Side-chain changes in a minibinder against the thioesterase THEM4

The site on acyl-coenzyme A thioesterase THEM4 from an Armatimonadota bacterium posed a mixed chemical problem. A binder had to satisfy the backbone hydrogen-bonding groups along the edge of a β-strand while also covering a neighboring helix and loops, where nonpolar surface lay close to acidic side chains. All structures and changes in binding described here came from computation, and none was measured.

Target sequence: MAGRYAAPATRRATAAFYERSVNTLPNKLELADDDGCFVCGKSNPIGLKLEFDREGDEYVTYFTPGKEYQGYTGITHGGIVSTILDEVMARYAYVLGHNVVTGEMTVRLKRPARIGHKLRFAGRIDSENSRLMECSATATDEDGALIAQATGKLVKVR

Starting binder sequence: DDDDDVDENDIVATIIFDYDGDDATVLVKLDVNGKEFEPEAKRKDHKLGIIEGFAKAEKEWRQ

Modelled complex:
């Protein structure tokens, strides 16, 4: 592995951006089921309108991506997959009674999320303290293959 | 199973959110084969910020 390269202003901005997000609590962020959320909002005319269920310790939704969500031909855009991964973590925290926002998320895209193939998204709460919830999520296809996985640090808001 | 371990060919994104009023600024750091792309997107719905940020990072990566 090459040594740490000299980072431009972008690297410093990233660090300062991260520290602000973790240490600053939003004052007026509202979390509601029927708002304009892209993933679950019933009022969003272009939203996915996904529905979620608890299955044991997991919070689960299914999504079969149509062609309108492709990035590369036949493959679902990574941003769409990542957005749903965020939602299964954040919405799970919400239904458990926590008012949270996502502060940081890491996503690993392991396999193509093929258009037309049903995906299972599952979120879990891994740990919690007074300020943060640490969560994880996976997306799997119908054969059980791991398509993507994520971890998230969710910041509790007042 | 040939895909159950961490693979250097995986696409890894670190996504950081900064909330200011009604807006979310979303930084998407995409690491593809050791090359990093860090676009920002600002949207009222941070979900749309993730999507836009990924789209910007992919454009930079493919150029």
């Amino acid at each position: 592995m090459a040594g740490r390269y000299a980072a431009p202003a972008t690297r410093r901005a990233t660090a300062a951006f991260y520290e602000r997000s973790v240490n600053t609590l939003p004052n007026k962020l509202e979390l509601a089921d029927d708002d304009g959320c892209f993933v679950c909002g019933k009022s969003n005319p272009i939203g996915l309108k996904l529905e979620f269920d608890r299955e044991g310790d997991e919070y689960v939704t299914y999504f079969t991506p149509g062609k309108e969500y492709q990035g590369y031909t036949g493959i679902t855009h990574g941003g769409i997959v990542s957005t749903i991964l965020d939602e299964v973590m954040a919405r799970y925290a919400y239904v458990l009674g926590h008012n949270v926002v996502t502060g940081e998320m890491t996503v690993r895209l392991k396999r193509p999320a093929r258009i037309g193939h049903k995906l299972r998204f599952a979120g879990r709460i891994d740990s919690e303290n007074s300020r943060l919830m640490e969560c994880s999520a996976t997306a799997t296809d119908e054969d059980g293959a791991l398509i993507a996985q994520a971890t998230g640090k969710l910041v509790k808001v007042r | 199973d040939d895909d159950d371990d961490v693979d250097e060919n995986d696409i890894v994104a670190t996504i950081i959110f900064d909330y200011d009023g009604d807006d979310a600024t979303v930084l998407v750091k995409l690491d593809v084969n050791g090359k990093e792309f860090e676009p920002e997107a600002k949207r009222k719905d941070h979900k749309l910020g993730i999507i836009e940020g990924f789209a910007k990072a992919e454009k930079e990566w493919r150029q």

In the starting model of the 63-residue binder, the first strand paired with the target's strand, with backbone hydrogen bonds from binder I11, A13, I15 and F17 to target L109, V107, M105 and G103, respectively. The binder's helix lay against target residues G78 to E87 and the loop around target F38. Each trial made one mutation in the parent sequence, meaning the best design up to that point, and was compared with it. Mutations always refer to the binder.

Trial 1 made D45L in the loop just before the binder's helix, where the aspartate had hydrogen-bonded to the backbone of target F38. Computed binding went down sharply, and the parent sequence was kept. The variant could not be placed reliably on the target, so its contacts were unknown. Leucine cannot hydrogen-bond through its side chain, and the loss of this link to the target loop was a plausible cause.

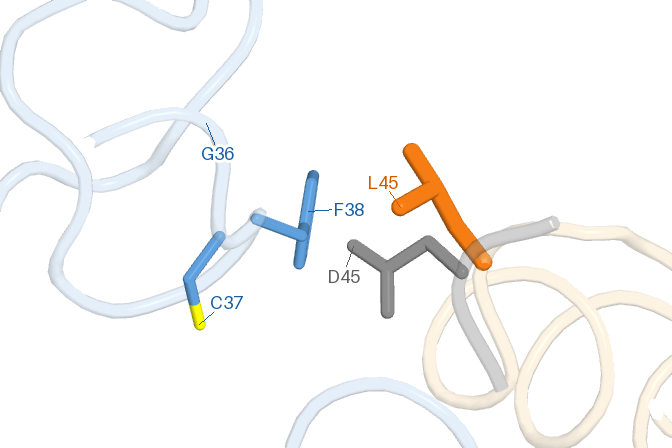
D45L is shown near target G36, C37 and F38, with the old side chain in gray, the new one in orange and target residues in blue, as in all the close-ups. Each close-up shows one of several predicted models, with close polar atoms joined by dashes; the text goes by what most predictions agree on, which may be fewer bonds.

Trial 2 introduced K47Y near the start of the helix. The lysine had formed salt bridges with target D86 and E87, touched C37, V39 and T83, and hydrogen-bonded to T83 through its backbone. By the model, the variant was less likely to bind, and it was set aside. Tyrosine retained much of the packing, added target F38 and hydrogen-bonded to both acidic residues, although some contacts of binder residues 17 to 19 were lost. Neutral hydrogen bonds apparently could not replace a positive charge beside the paired carboxylates.

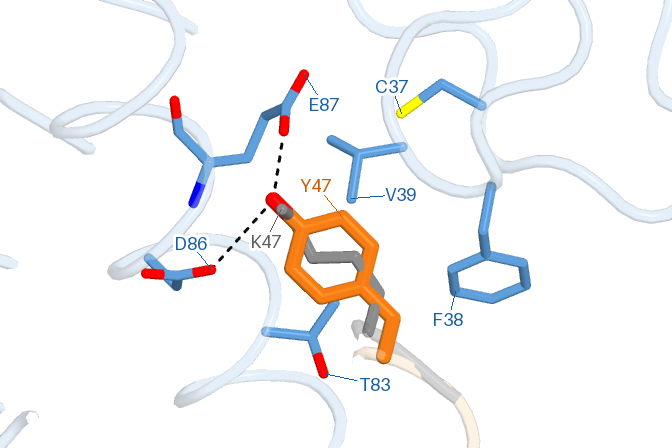
K47Y is shown with target C37, F38, V39, T83, D86 and E87.

In trial 3, Y19R replaced a tyrosine at the end of the first strand that had rested against target P26, V101 and T102 and hydrogen-bonded to the T102 backbone. Computed binding fell, and the mutation was dropped. Arginine found no lasting partner, while binder I16 lost its packing and binder D10 its salt bridge to target R108. A flexible, charged chain was probably a poor substitute for a ring on this largely nonpolar patch.

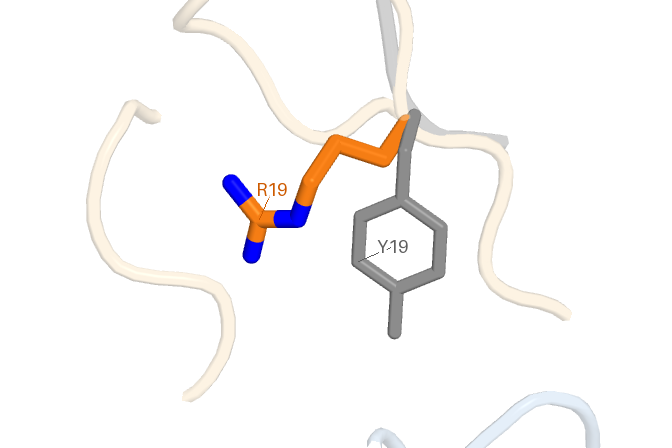
Y19R is shown with the old binder laid onto the new pose and no target residue close enough to be drawn.

Trial 4 reversed a charge with E40K in the binder's fourth strand, where the glutamate had only grazed target F17. The variant was about as likely to bind, by the model, and the parent sequence stayed. Lysine made no persistent contact with the target, suggesting that this position was too peripheral for its charge to matter.

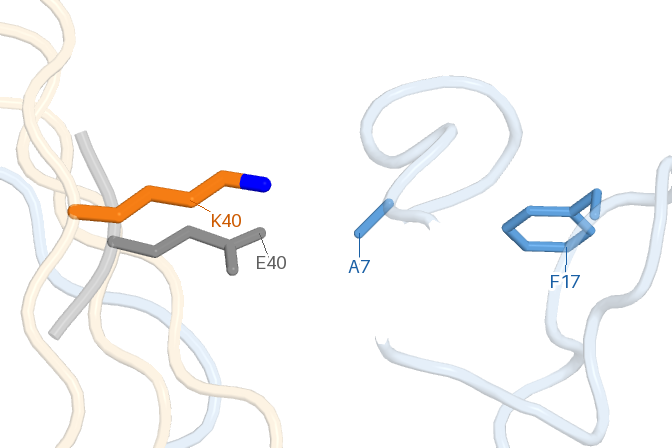
E40K is shown near target A7 and F17.

Trial 5 tested I50E in the helix, at an isoleucine that had lain against target S82 and D86. There was a large drop in computed binding, and the mutation was discarded. The model gave no dependable arrangement for the complex. In the parent's geometry, glutamate would have put a partly buried negative charge beside target D86, so repulsion and the cost of shedding water were likely explanations.

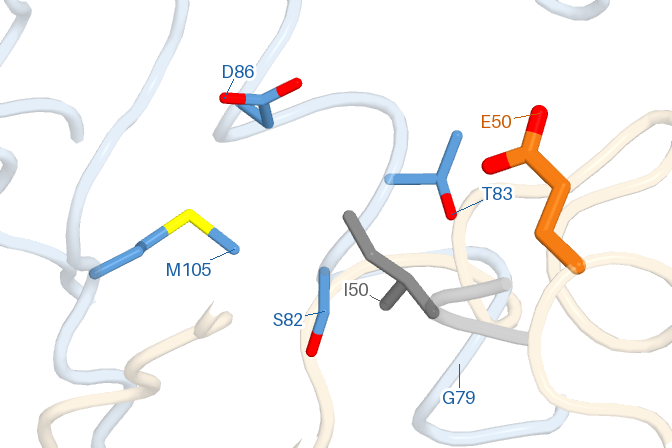
I50E is shown with the variant laid onto the earlier design's pose, among target G79, S82, T83, D86 and M105.

Trial 6 made T14M in the first strand, where the threonine had made only marginal contact with target E104, M105 and T106. Computed binding was essentially unchanged, and methionine was not adopted. The longer side chain reached the target's own T14, and binder D31 gained a contact with target Y5. These additions lay away from the paired strands and seemed to contribute little.

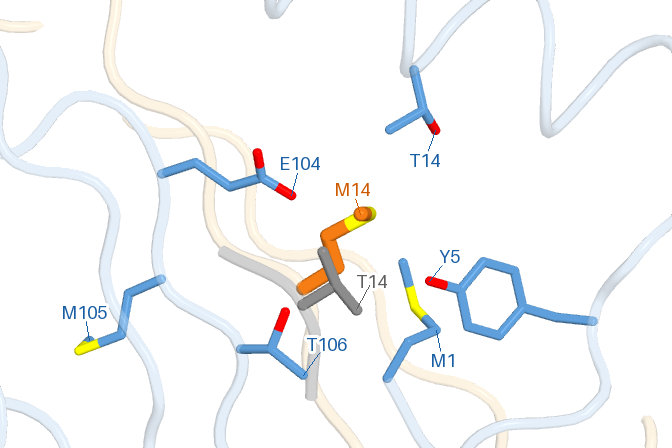
T14M is shown with target Y5, T14, E104, M105 and T106.

Trial 7 returned to the helix with K47L, replacing the lysine that bridged target D86 and E87. The model made this variant less likely to bind, so lysine remained. Leucine touched only target T83, the binder settled in a different position, and binder I16, F17 and Y19 each lost some packing. As with tyrosine, the missing charge was the probable cause, and leucine offered the acidic pair no hydrogen bonds either.

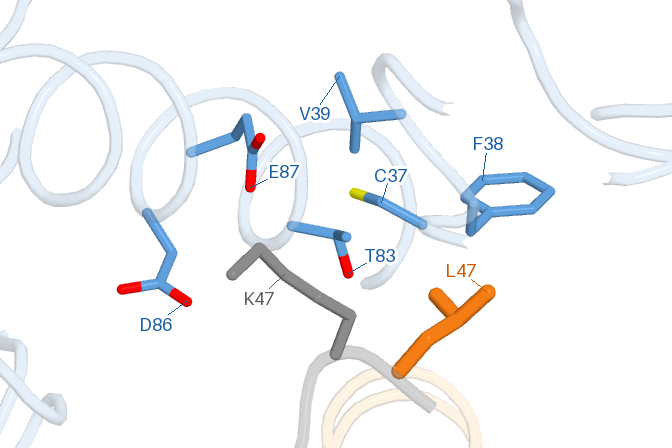
K47L is shown with the target's C37, F38, V39, T83, D86 and E87.

Trial 8 placed I15F in the middle of the first strand. The isoleucine had touched target M105 and shared backbone hydrogen bonding with it. Computed binding went up by a large margin, and the variant became the parent sequence. Phenylalanine preserved both interactions and also reached target S82 and V107. Elsewhere, binder R62 gained a hydrogen bond to target Y72, while binder F54 left target S82 and binder I16 left target Y18. The ring probably filled a space between the target's strand and helix that isoleucine could not span.

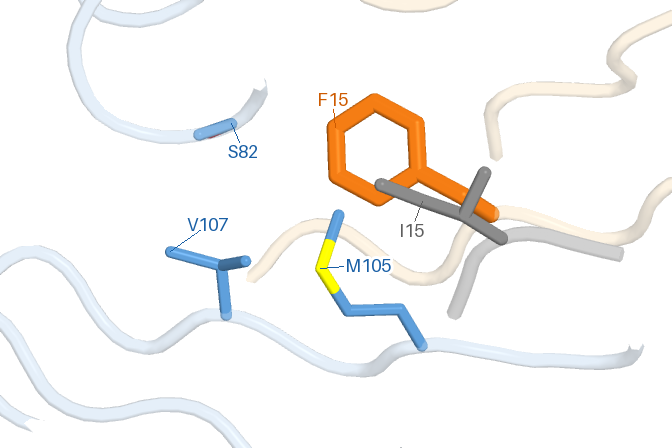
I15F is shown with target S82, M105 and V107.

Trial 9 applied K47E to the new parent sequence, in which the lysine still paired with target D86 and E87 and touched C37 and V39. Computed binding went down, and the mutation was rejected. Glutamate touched target T83 and kept the backbone hydrogen bond to it, but brought its negative charge close to both carboxylates. Aromatic, aliphatic and acidic replacements had now all fallen short, which pointed to the salt bridges as lysine's main contribution.

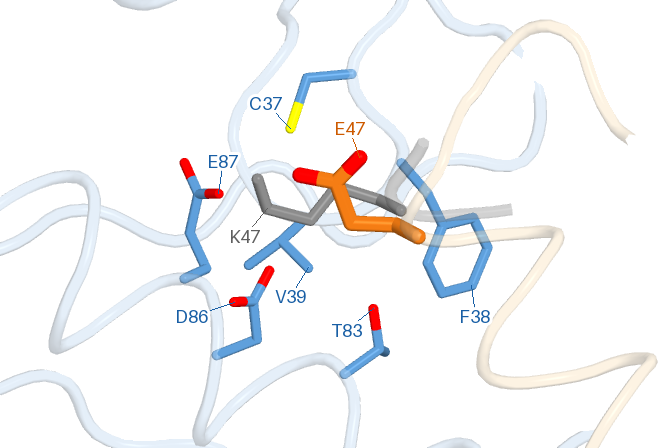
K47E is shown beside target D86 and E87, along with C37, F38, V39 and T83.

In trial 10, I16L changed a first-strand isoleucine that had leaned against target F17. The model found no clear difference in the likelihood of binding, and isoleucine was retained. Leucine touched target E104 instead, so one modest contact appeared to have been traded for another.

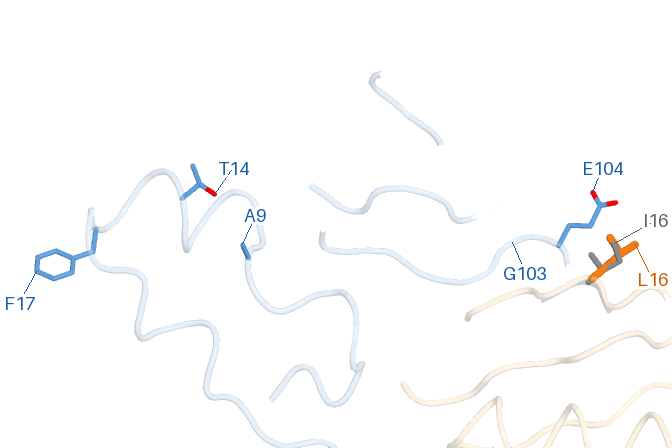
I16L is shown with target A9, T14, F17, G103 and E104.

Trial 11 made F15V, at the phenylalanine that contacted target S82, M105 and V107. The variant was less likely to bind, by the model, and was not kept. Valine maintained the backbone pairing and packing with M105 but reached neither of the other residues. Binder F54 regained target S82 and lost target L109. Although valine suits β-strands, it was presumably too short to fill the space the ring had occupied.

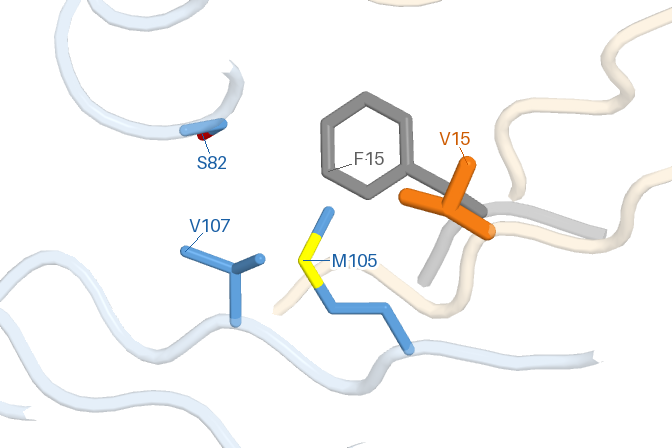
F15V is shown with target S82, M105 and V107.

Trial 12 introduced G53A within the helix, at a glycine with no consistent target contact. Computed binding rose, and G53A joined I15F in the parent sequence. Alanine made no lasting contact either, so the contacts did not explain the gain. Alanine favors helices much more than glycine does, and it may have steadied the segment that presented binder K47, I50, I51 and F54 to the target.

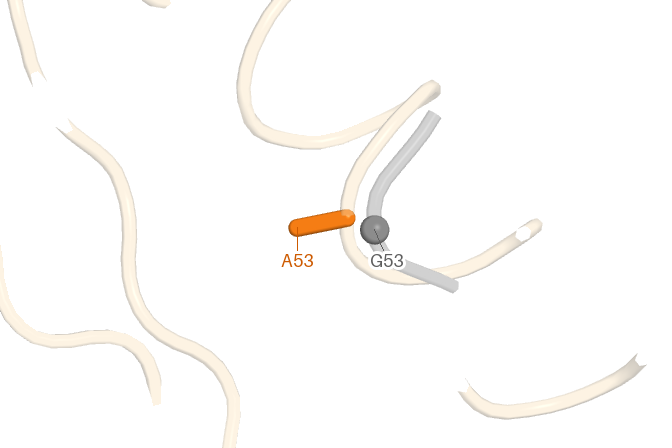
G53A is shown with no target residue close enough to be drawn.

Trial 13 repeated I16L in this updated parent sequence, where the isoleucine again touched target F17. Computed binding stayed about level, and the mutation was left out. This time leucine contacted target T14, F17 and E104. Taken with trial 10, the result suggested that either isomer served here and that a wider set of contacts was not necessarily a benefit.

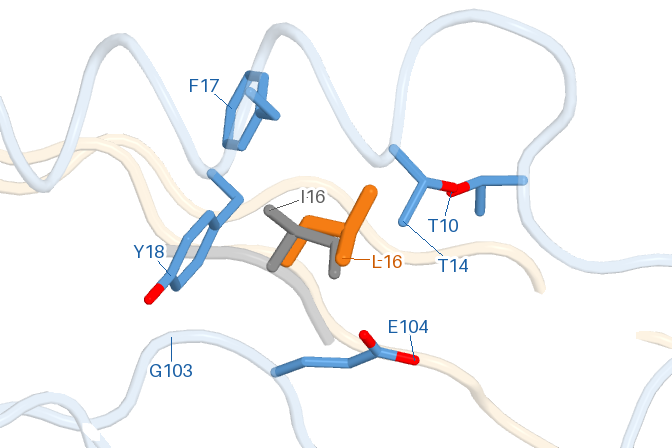
I16L is shown in the updated parent sequence with target T14, F17, Y18 and E104.

Trial 14 tested F15L, again replacing the ring that lay against target S82, M105 and V107. By the model, binding became less likely, so phenylalanine stayed. Leucine kept only the packing and backbone pairing with M105. Binder D45 lost its hydrogen bond to target F38, and packing shifted around binder F17, K47 and F54. Isoleucine, valine and leucine had all missed S82 and V107, implying that this position needed the reach of a ring as well as nonpolar character.

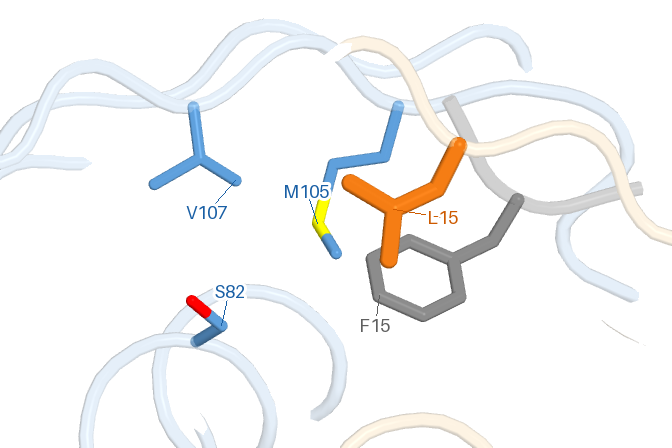
F15L is shown with target S82, M105 and V107.

Trial 15 made D7Q in the binder's acidic N-terminal loop, at an aspartate that had no regular partner on the target. No appreciable change in computed binding followed, and the parent sequence stood. Glutamine also stayed clear of the target, consistent with a position that faced solvent.

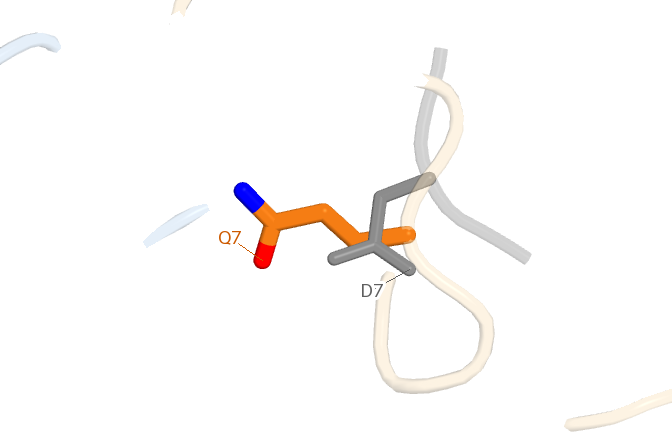
D7Q is shown with no target residue near enough to be drawn.

In trial 16, A13Q enlarged a first-strand residue whose backbone had hydrogen-bonded to that of target V107. The variant was less likely to bind in the model, and alanine was kept. The backbone pairing survived, but glutamine added no side-chain contact, and binder D18 lost touch with target F17. The contacts gave no clear reason, although a longer polar group may have been awkward to accommodate beside the paired strands.

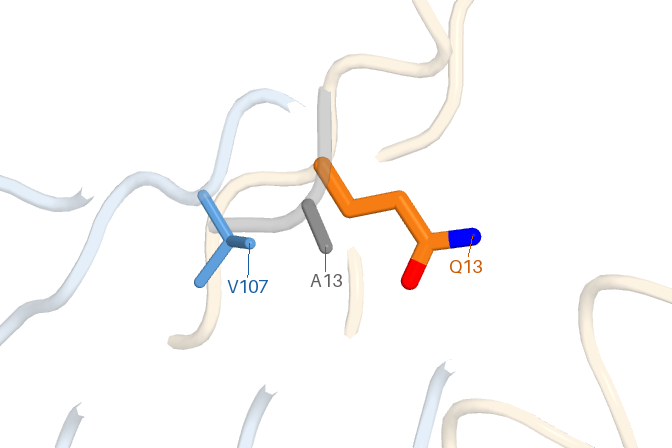
A13Q is shown with target V107.

Trial 17 introduced Y19H. In this parent sequence the tyrosine touched target L25, V101 and T102 and hydrogen-bonded to the T102 backbone. Computed binding declined, and the mutation was not taken forward. Histidine preserved the hydrogen bond and the V101 contact but lost the packing with L25 and T102. Binder D18 also lost its contact with target F17 and its salt bridge to target R20. Together with Y19R, this suggested that the patch favored a large ring and that the hydrogen bond alone was insufficient.

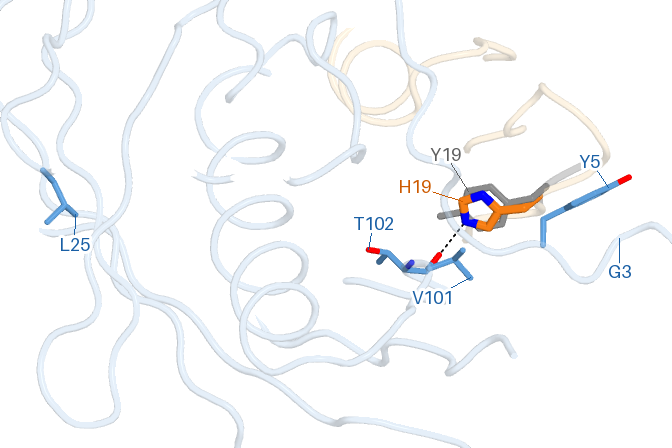
Y19H is shown with target L25, V101 and T102.

Trial 18 made D4M in the N-terminal run of aspartates, at a residue with no sustained target contact. The model made the variant more likely to bind, and it became the parent sequence. Methionine formed no sustained contact either, leaving the gain unexplained by the interface. Easing the crowded negative charge was one possibility, but the neutral result for D7Q argued against charge removal as a general rule for this loop.

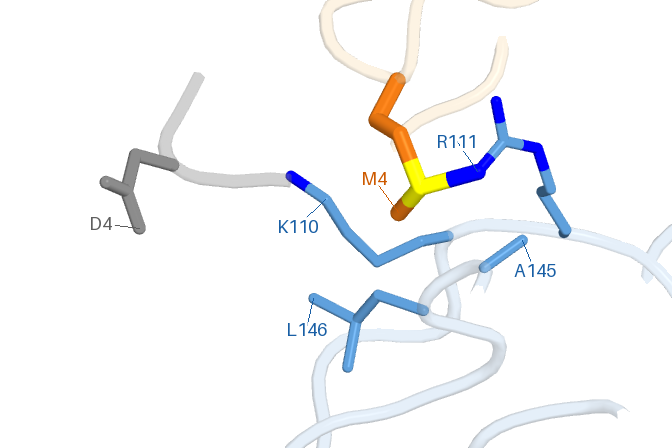
D4M is shown with the old binder laid onto the new pose, near target K110, R111, A145 and L146.

Trial 19 tested A55S in the helix, where the alanine had not engaged the target in any consistent way. Computed binding was much the same, and the parent sequence was retained. Serine hydrogen-bonded to target H77, and the binder moved relative to the target. The new bond may have been offset by that movement or by serine's weaker preference for helices.

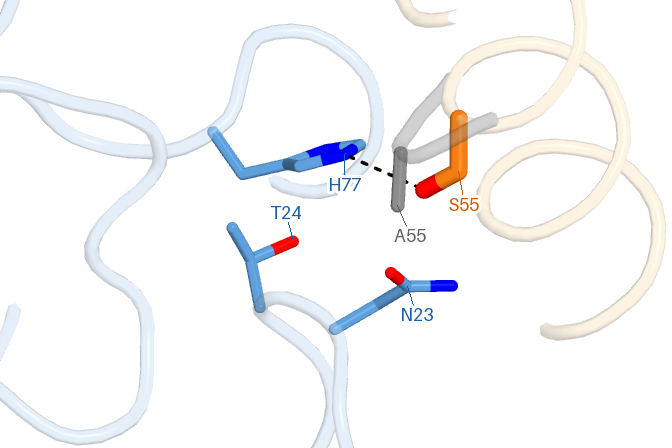
A55S is shown with target N23, T24 and H77.

The best design overall carried D4M/I15F/G53A. By the model it was far more likely to bind than the starting design, and its interface was predicted with confidence.

Final binder sequence: DDDMDVDENDIVATFIFDYDGDDATVLVKLDVNGKEFEPEAKRKDHKLGIIEAFAKAEKEWRQ

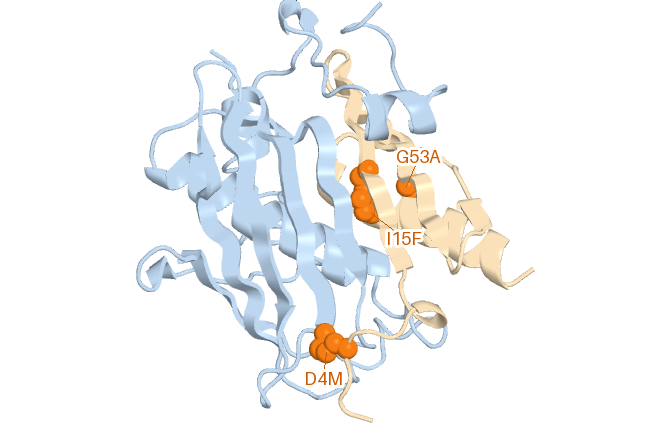
The whole final complex is shown with the target in pale blue, the binder in pale orange and the side chains that differ from the start as orange spheres.

The predictions favored a binder whose first strand paired with target G103 to L109 and carried aromatic side chains at positions 15 and 19. Phenylalanine at binder position 15 reached across target S82, M105 and V107, and tyrosine at 19 covered target L25, V101 and T102 while hydrogen-bonding to the backbone. Alanine was preferred to glutamine at 13. In and near the helix, the model favored aspartate at 45 for the backbone of target F38, a positively charged lysine at 47 for target D86 and E87, and nonpolar isoleucine at 50. Binder F17, H46, L48, I51 and F54 also formed part of the interface but were never varied. Alanine at 53 and methionine at 4 improved computed binding without lasting target contacts, whereas the changes at 7, 14, 16, 40 and 55 made little difference.

The changes to avoid, according to the predictions, were placing negative charge near target D86 and E87, removing the positive charge that faced them, losing the hydrogen bond at binder position 45, and replacing the rings at 15 or 19 with smaller or more flexible side chains.